Fitting a Minibinder to a CBS Domain-Containing Protein

A tyrosine on one of the target's strands offers a binder both an aromatic ring and a backbone edge for hydrogen bonding. The target is a CBS domain-containing protein from Gammaproteobacteria, possibly a single domain of it, and the binder has 77 residues. Every structure and binding effect described here is computed rather than measured.

Target: MQVREVMTTQPVYLKENATIREVAQAMRNNDTGFEPLTDKKKVIGVLTDRDIVVRALAQGKNPDDLARSIATEKVLYTYQDVEIEDVVQNMKEQKVQRLLVLNNKTDKDLVGIVSLGDIADKCKDPELAKKVANAAGHYES

Starting binder: SDYSADKYVEDFVDENGVVMYRLPRALADKYGIDISNARIDGDYVIMLAEELERIRAELGLPPFPLYFNYELDRYRQ

Modelled complex:
């Protein structure tokens, strides 16, 4: 089972010049706490709802300020053709619940986001389900 | 704590279309990865992705976590 079979896709991602307000609106509209910022399919950075609370609201930033000013520019990723077992191992080692999904090593275009939740929801293999549960136990913070 | 720079691998395609890995030398040393055929670039090692994947499999190591910092990458083009 490959990442492309379980990943979450969006028709349009936020642009590099998105405001903090626009990111918050996208999180609401997509029912997610995690949004990438892009420039022509290339990932500029990522934001979480925690980033908005901690780096924007707690610091008195204006919702019309650029989201990239508080974005995390360290990008953790995988590819759409990677096997899910390898992705679960990566998430365990990185202690993260989400990875960006890129199309291939040449273009590195953003094509989706994969989460432990997505894998758990679509997992039909009992052995993979055990690995997902193990990886989820390592992401508590 | 800056754990990302010391344990993460970055992949890229070189000018000839060949997939390469850039990894911290400390990571190669930690796992005993043979870098005799790799290019040394300061604190980093650049080697063929196919070769690194073969070595990783032979050593029984887990997949390396992938990471890049967009700020650094956009100035390398």
């Amino acid at each position: 089972m490959q990442v492309r079979e379980v990943m979450t896709t969006q028709p349009v991602y936020l642009k590099e010049n998105a405001t903090i307000r626009e990111v918050a609106q996208a999180m609401r509209n997509n029912d997610t706490g995690f949004e990438p910022l892009t420039d022509k399919k290339k990932v500029i950075g990522v934001l979480t709802d925690r980033d908005i609370v901690v780096r924007a609201l707690a610091q008195g930033k204006n919702p019309d300020d650029l989201a990239r000013s508080i974005a995390t520019e360290k990008v953790l990723y995988t590819y759409q053709d990677v096997e899910i077992e390898d992705v679960v191992q990566n998430m365990k080692e990185q202690k993260v619940q989400r990875l960006l999904v890129l199309n291939n090593k040449t273009d590195k275009d953003l094509v989706g986001i994969v989460s432990l939740g997505d894998i758990a929801d679509k997992c039909k293999d009992p052995e993979l389900a055990k690995k997902v549960a193990n990886a989820a136990g390592h992401y508590e913070s | 704590s800056d754990y990302s720079a010391d344990k993460y691998v970055e992949d890229f395609v070189d000018e000839n279309g060949v997939v390469m890995y850039r990894l911290p030398r400390a990571l190669a040393d930690k796992y005993g990865i043979d870098i005799s055929n790799a290019r040394i670039d300061g604190d980093y090692v650049i080697m063929l992705a196919e070769e690194l994947e073969r070595i990783r499999a032979e050593l029984g190591l887990p997949p390396f976590p992938l990471y890049f910092n967009y700020e650094l990458d956009r100035y390398r083009q």

That tyrosine is the target's Tyr77. The binder lays its fifth strand alongside: Leu66 rests on the target's Tyr77 and Tyr79, Tyr67 on Lys74 and Leu76, and Phe68 on Val75 and Tyr77. Each design is compared with the reference, the best binder so far. Replaced residues always belong to the binder, and the partners they contact belong to the target.

Arginine in place of Ser4 and aspartate in place of Tyr67 render the binder less sticky in the prediction. Ser4, in a loop, has no lasting partner, whereas Tyr67 covers Lys74 and Leu76. The design has no reliable pose, but a short, charged side chain is plausibly a poor cover for leucine.

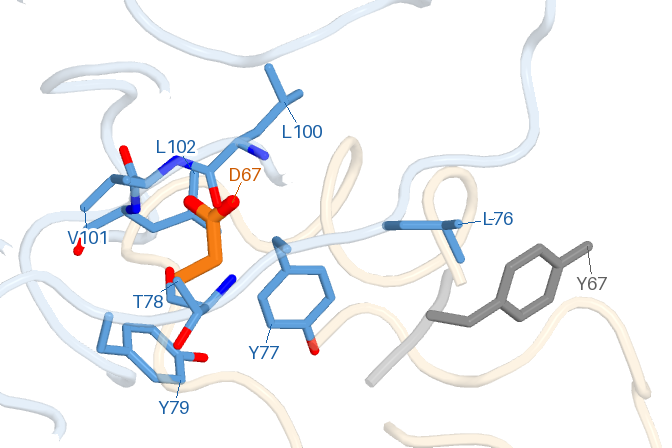
Aspartate in place of Tyr67, overlaid on the reference pose near the target's Leu76 and Tyr77, with the old side chain gray, the new one orange and target residues blue. Dashes in these pictures mark polar contacts in a single prediction; the discussion ignores those that don't recur across predictions.

Arginine in place of Phe68 and histidine in place of Glu71 shift predicted binding unfavorably. Phe68 pairs its backbone with Val75 and lies against nonpolar surface, while Glu71, in the third helix, sits near the like-charged Glu73. No dependable pose emerges. Any relief of repulsion may be outweighed by putting a charge against valine.

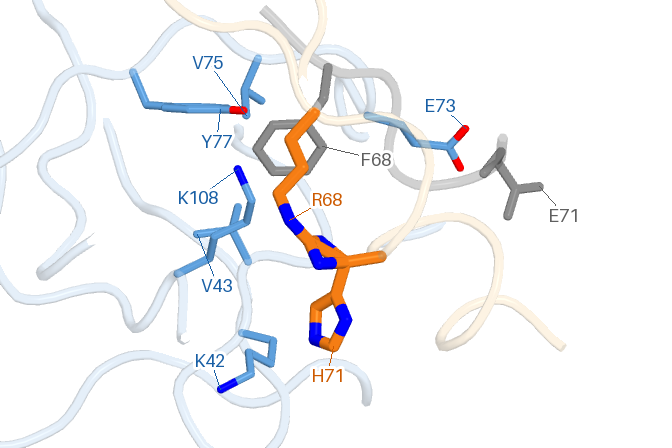
Arginine in place of Phe68 and histidine in place of Glu71, with the target's Val43, Glu73, Val75 and Tyr77.

A design carrying arginine in place of Val18 and aspartate in place of Glu71 roughly matches the reference in modelled binding. Position 18, on the second strand, has no steady partner before or after. The shorter aspartate withdraws from Glu73, perhaps giving up packing and repulsion together. Neither replacement is kept.

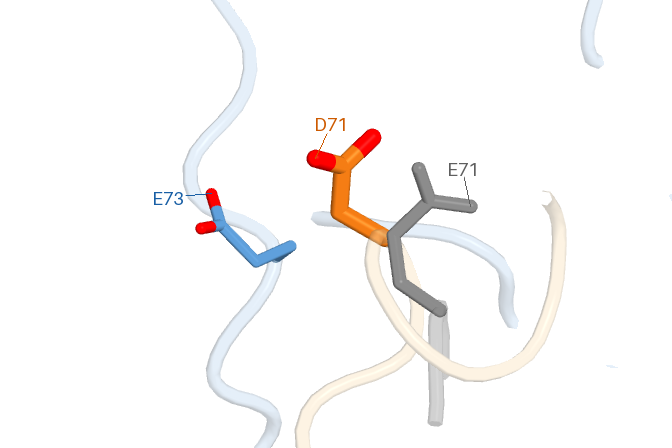
Aspartate in place of Glu71, with the target's Glu73.

For glutamine in place of Pro62 and histidine in place of Tyr67, the prediction is, in a word, worse. In the reference, the loop proline leans on Gln89 and Glu93. The new placement is uncertain, though the smaller, polar histidine ring may cover Leu76 less well than tyrosine does.

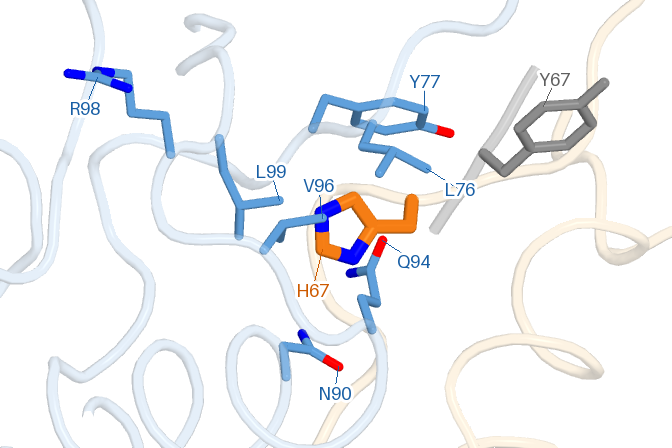
Histidine in place of Tyr67, overlaid on the reference pose near the target's Leu76, Tyr77 and Gln94.

Valine in place of Leu66 and asparagine in place of Tyr67 weaken predicted binding. The model cannot place this binder with confidence. Both side chains are shorter, so they may fall short of Tyr79 and Leu76, which their predecessors reach.

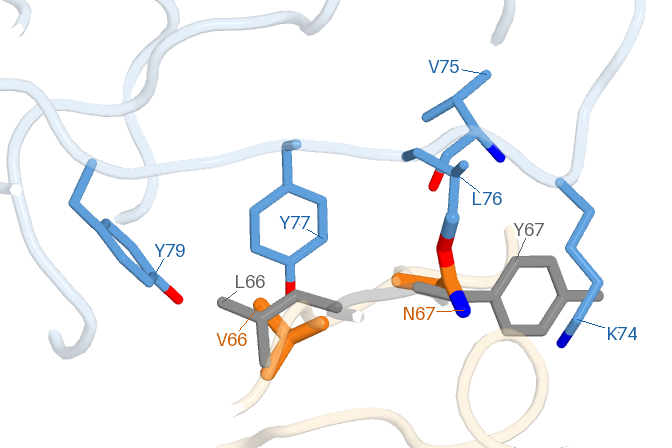
Valine in place of Leu66 and asparagine in place of Tyr67, with the target's Lys74, Leu76, Tyr77 and Tyr79.

Glutamine in place of Tyr21 and threonine in place of Phe68 make the binder less adherent in the model. Tyr21, on the second strand, only grazes Lys105, so the ring lost from Val75 and Tyr77 seems the likelier cost. Without a settled pose, that remains an inference.

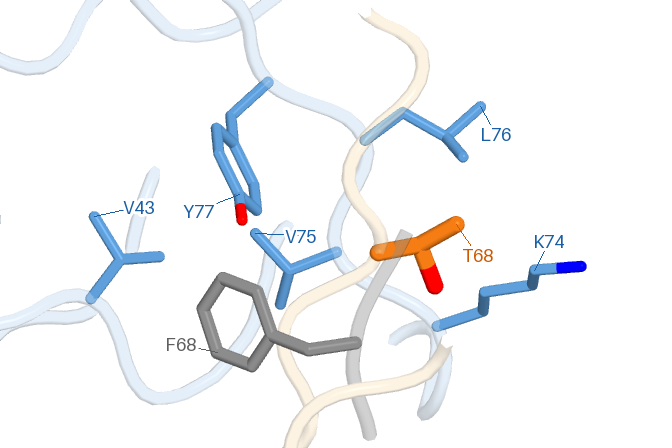
Threonine in place of Phe68, with the target's Val43, Val75 and Tyr77.

Tryptophan in place of Tyr67 and histidine in place of Phe68 move computed binding in the unfavorable direction. Both positions keep rings, yet no reliable pose results. Tryptophan may be too bulky beside Leu76, or histidine too polar beside Val75. The starting binder remains the reference.

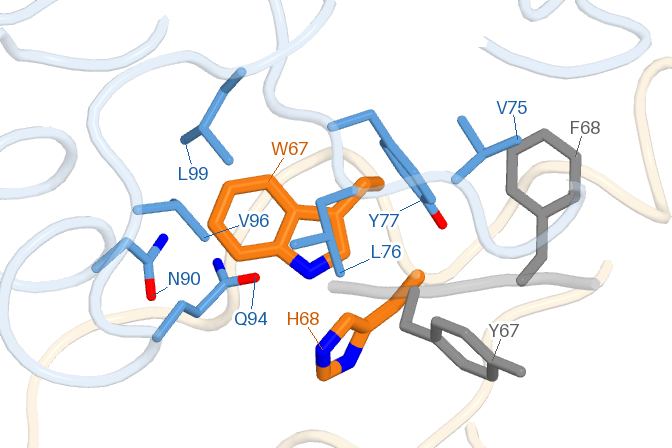
Tryptophan in place of Tyr67 and histidine in place of Phe68, overlaid on the reference pose near the target's Val75, Leu76 and Tyr77.

With methionine in place of Tyr67 and aspartate in place of Glu71, the binder outperforms the reference in predicted binding. The pose shifts: Met67 only brushes Tyr77, and Asp71 only brushes Glu73. The binder's Tyr75 gains packing on Ile44, while its Pro62 leaves Glu93. These sparse contacts do not readily explain the gain. Aspartate earlier appeared in a neutral design, which hints at the flexible, nonpolar methionine without isolating it. This design becomes the reference.

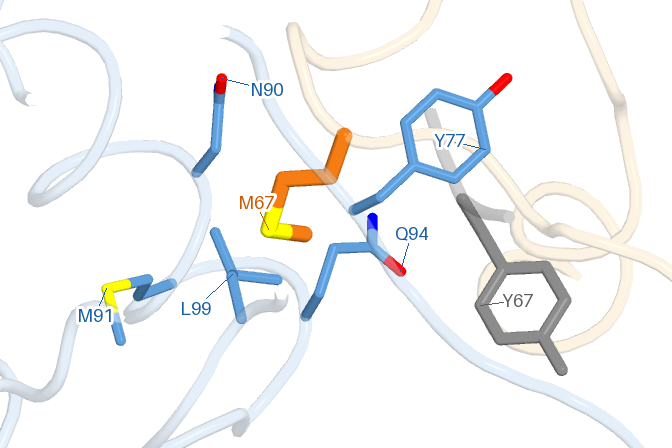
Methionine in place of Tyr67, with the earlier binder overlaid on the new pose near the target's Tyr77, Met91 and Gln94.

The computed verdict on glutamate in place of Phe12 and tyrosine in place of Leu66 is far worse. Phe12, on the first strand, has only glancing contact with Lys108, as Leu66 now does with Tyr77. The design has no trustworthy pose, and such light contacts leave the size of the loss unexplained.

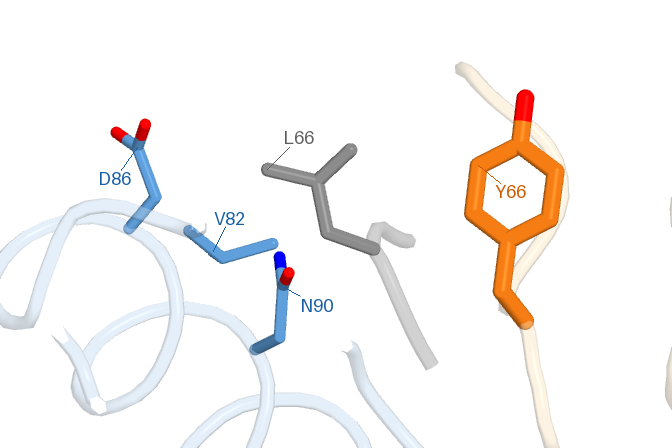
Tyrosine in place of Leu66, overlaid on the reference pose near the target's Val82, Asp86 and Asn90.

Isoleucine in place of Leu66 and leucine in place of Tyr70 lower predicted affinity. Tyr70, in the third helix, rests on Val43 in the reference, while the new design's position is unresolved. Both replacements are nonpolar, so shape may matter: isoleucine branches next to the backbone, and leucine lacks tyrosine's reach.

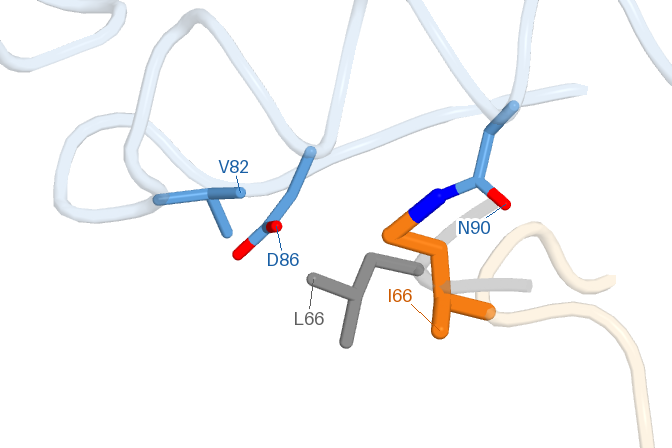
Isoleucine in place of Leu66, with the target's Val82, Asp86 and Asn90.

Tyrosine in place of Glu10 and methionine in place of Phe68 render the binder far stickier in the model. The pose shifts again. On the first strand, Tyr10 packs against Lys108, which the glutamate only skimmed. Phe68 had been left with just Tyr77, whereas Met68 nestles among Val43, Val75, Tyr77 and Leu102 and restores the backbone pairing with Val75. A flexible nonpolar chain seems to suit this patch, although the replacements share the credit. The binder's Val13 also gains Thr106 and its Tyr70 hydrogen-bonds to Asp39, while its Tyr75 leaves Ile44. Both replacements enter the reference.

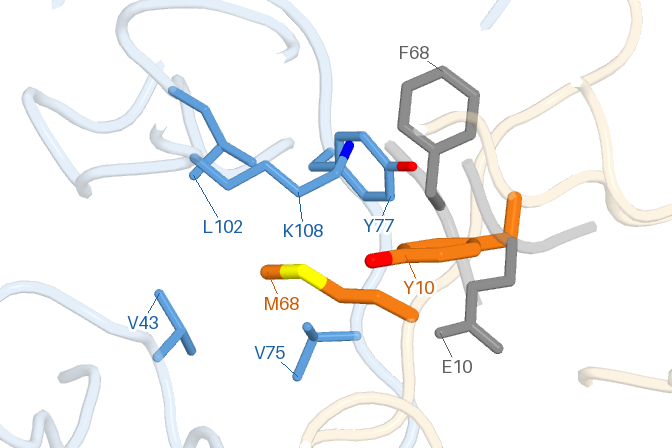
Tyrosine in place of Glu10 and methionine in place of Phe68, with the earlier binder overlaid on the new pose near the target's Val43, Val75, Tyr77, Leu102 and Lys108.

Valine in place of Tyr10 and tyrosine in place of Leu66 shift predicted binding sharply downward. Tyr66 keeps the leucine's backbone pairing with Tyr77 and its packing on Tyr77 and Tyr79, and adds a hydrogen bond to Lys105. Val10, however, gives up Lys108 and scarcely reaches Tyr77. The binder also loses Asp11's backbone bond to Tyr77, Val13's contact with Thr106 and Tyr70's bond to Asp39. A local gain can evidently accompany a wider loosening.

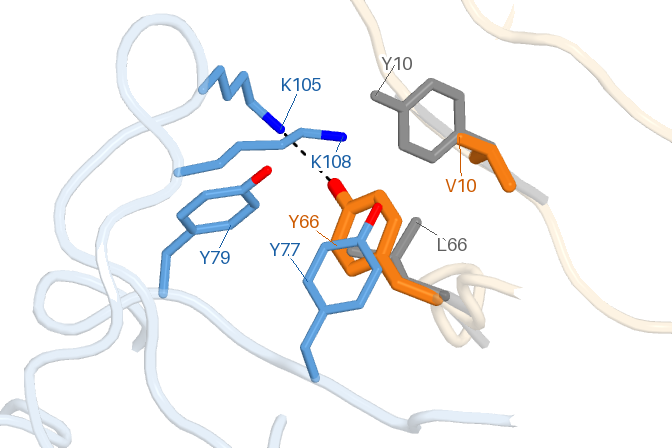
Valine in place of Tyr10 and tyrosine in place of Leu66, with the target's Tyr77, Tyr79, Lys105 and Lys108.

A design carrying tyrosine in place of Val19 and isoleucine in place of Leu66 falls far short of the reference in computed binding. Val19, on the second strand, touches Lys105, and Leu66 lies on Tyr77 and Tyr79. No convincing pose survives, perhaps because the ring crowds the lysine or isoleucine fits the tyrosines poorly.

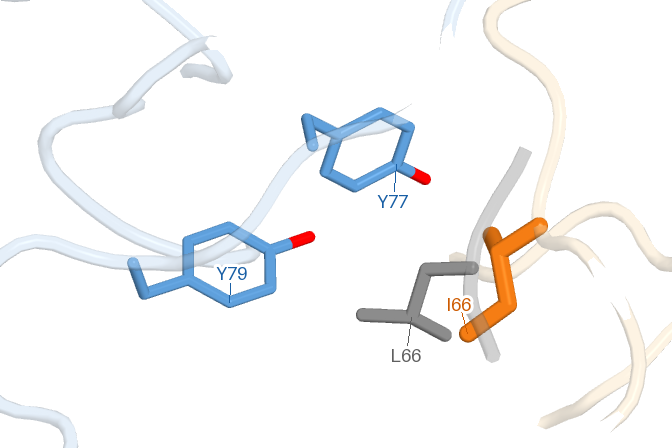
Isoleucine in place of Leu66, with the target's Tyr77 and Tyr79.

For serine in place of Pro62 and glutamate in place of Asp71, the one-word prediction is better. The proline by now makes only faint contact with Gln89 and Glu93, whereas serine hydrogen-bonds to Glu93. Glu71 keeps the aspartate's salt bridge to the target's Arg68 and is no longer close to Glu73. Either change could account for the gain, and both pass into the reference.

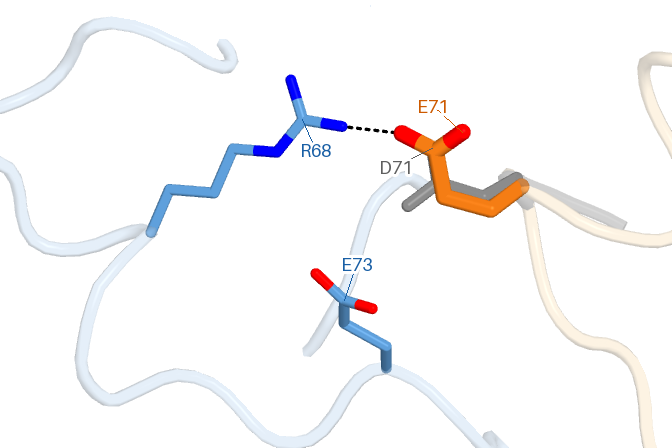
Glutamate in place of Asp71, with the target's Arg68 and Glu73.

Leucine in place of Lys7 and isoleucine in place of Val13 reduce expected binding. Ile13, on the first strand, keeps valine's contacts with Lys105 and Thr106, and the binder's Tyr70 picks up Val43. Leucine cannot supply the hydrogen bond that the loop lysine makes to Gln94, which is the most visible cost.

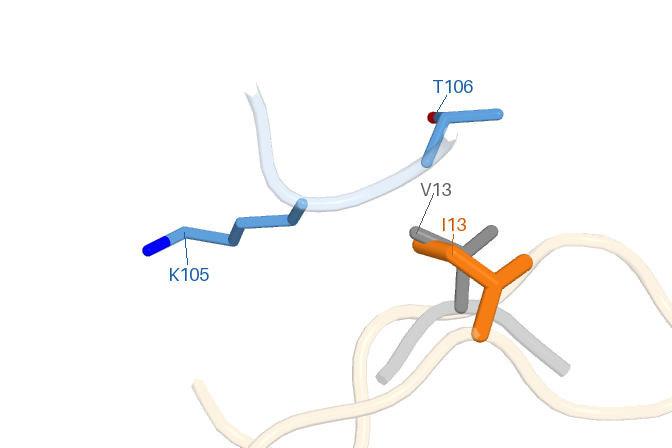
Isoleucine in place of Val13, with the target's Lys105 and Thr106.

Valine in place of Asp11 and aspartate in place of Glu71 leave the binder far less sticky in the prediction. Asp11, on the first strand, hydrogen-bonds to Tyr77 and Tyr79 and forms salt bridges with Lys105 and Lys108, while Glu71 pairs with the target's Arg68. The design lacks a dependable pose. Since earlier references accommodate Asp71, the loss of the carboxylate at position 11 is the likelier cause.

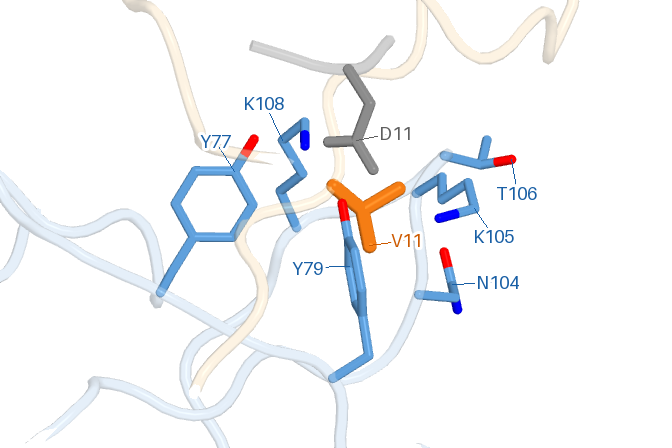
Valine in place of Asp11, overlaid on the reference pose near the target's Tyr77, Tyr79, Lys105 and Lys108.

Isoleucine in place of both Pro65 and Leu66 shifts modelled binding very unfavorably. Pro65 rests on Gln94 just before Leu66 pairs with Tyr77, and the new design finds no secure placement. Losing proline's rigidity may unsettle the entry to the strand, or isoleucine may again be the wrong shape at position 66.

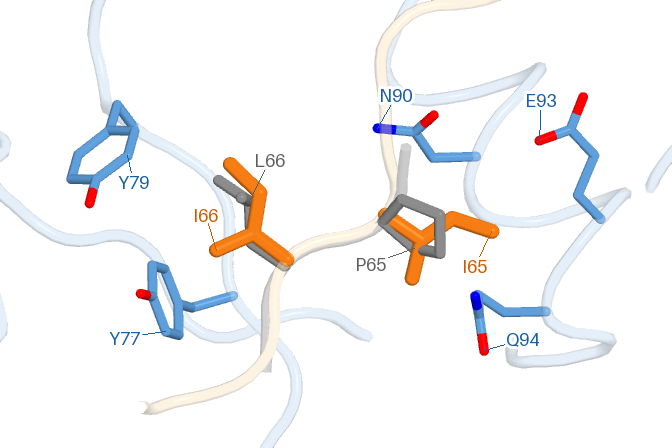
Isoleucine in place of Pro65 and Leu66, with the target's Tyr77, Tyr79 and Gln94.

The best design is therefore the one that introduces Ser62 and restores Glu71. It also carries Tyr10, Met67 and Met68, has a confidently modelled interface, and is predicted to bind far better than the starting binder.

Final binder: SDYSADKYVYDFVDENGVVMYRLPRALADKYGIDISNARIDGDYVIMLAEELERIRAELGLSPFPLMMNYELDRYRQ

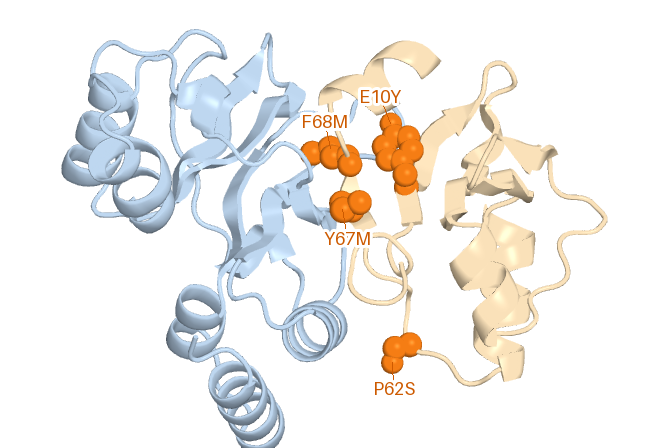
The final complex, with the target pale blue, the binder pale orange and side chains that differ from the start as orange spheres.

For this target, the predictions favor a binder strand that pairs with the backbone of Val75 and Tyr77 and presents nonpolar side chains. Leu66 covers the target's Tyr77 and Tyr79, Met67 covers Lys74 and Leu76, and Met68 fills the patch around Val43 and Leu102. Beside them, the models favor aspartate at binder position 11 for the target's tyrosines and lysines, and tyrosine at position 10 against Lys108. At the rim, the binder's Lys7 and Tyr8 hydrogen-bond to Gln94, its Ser62 bonds to Glu93, and its Glu71 pairs with the target's Arg68. The predictions disfavor polar or charged side chains at binder positions 67 and 68, tryptophan at 67, valine, isoleucine or tyrosine at 66, and nonpolar replacements of Lys7 or Asp11. Because replacements come in pairs, each preference is an inference.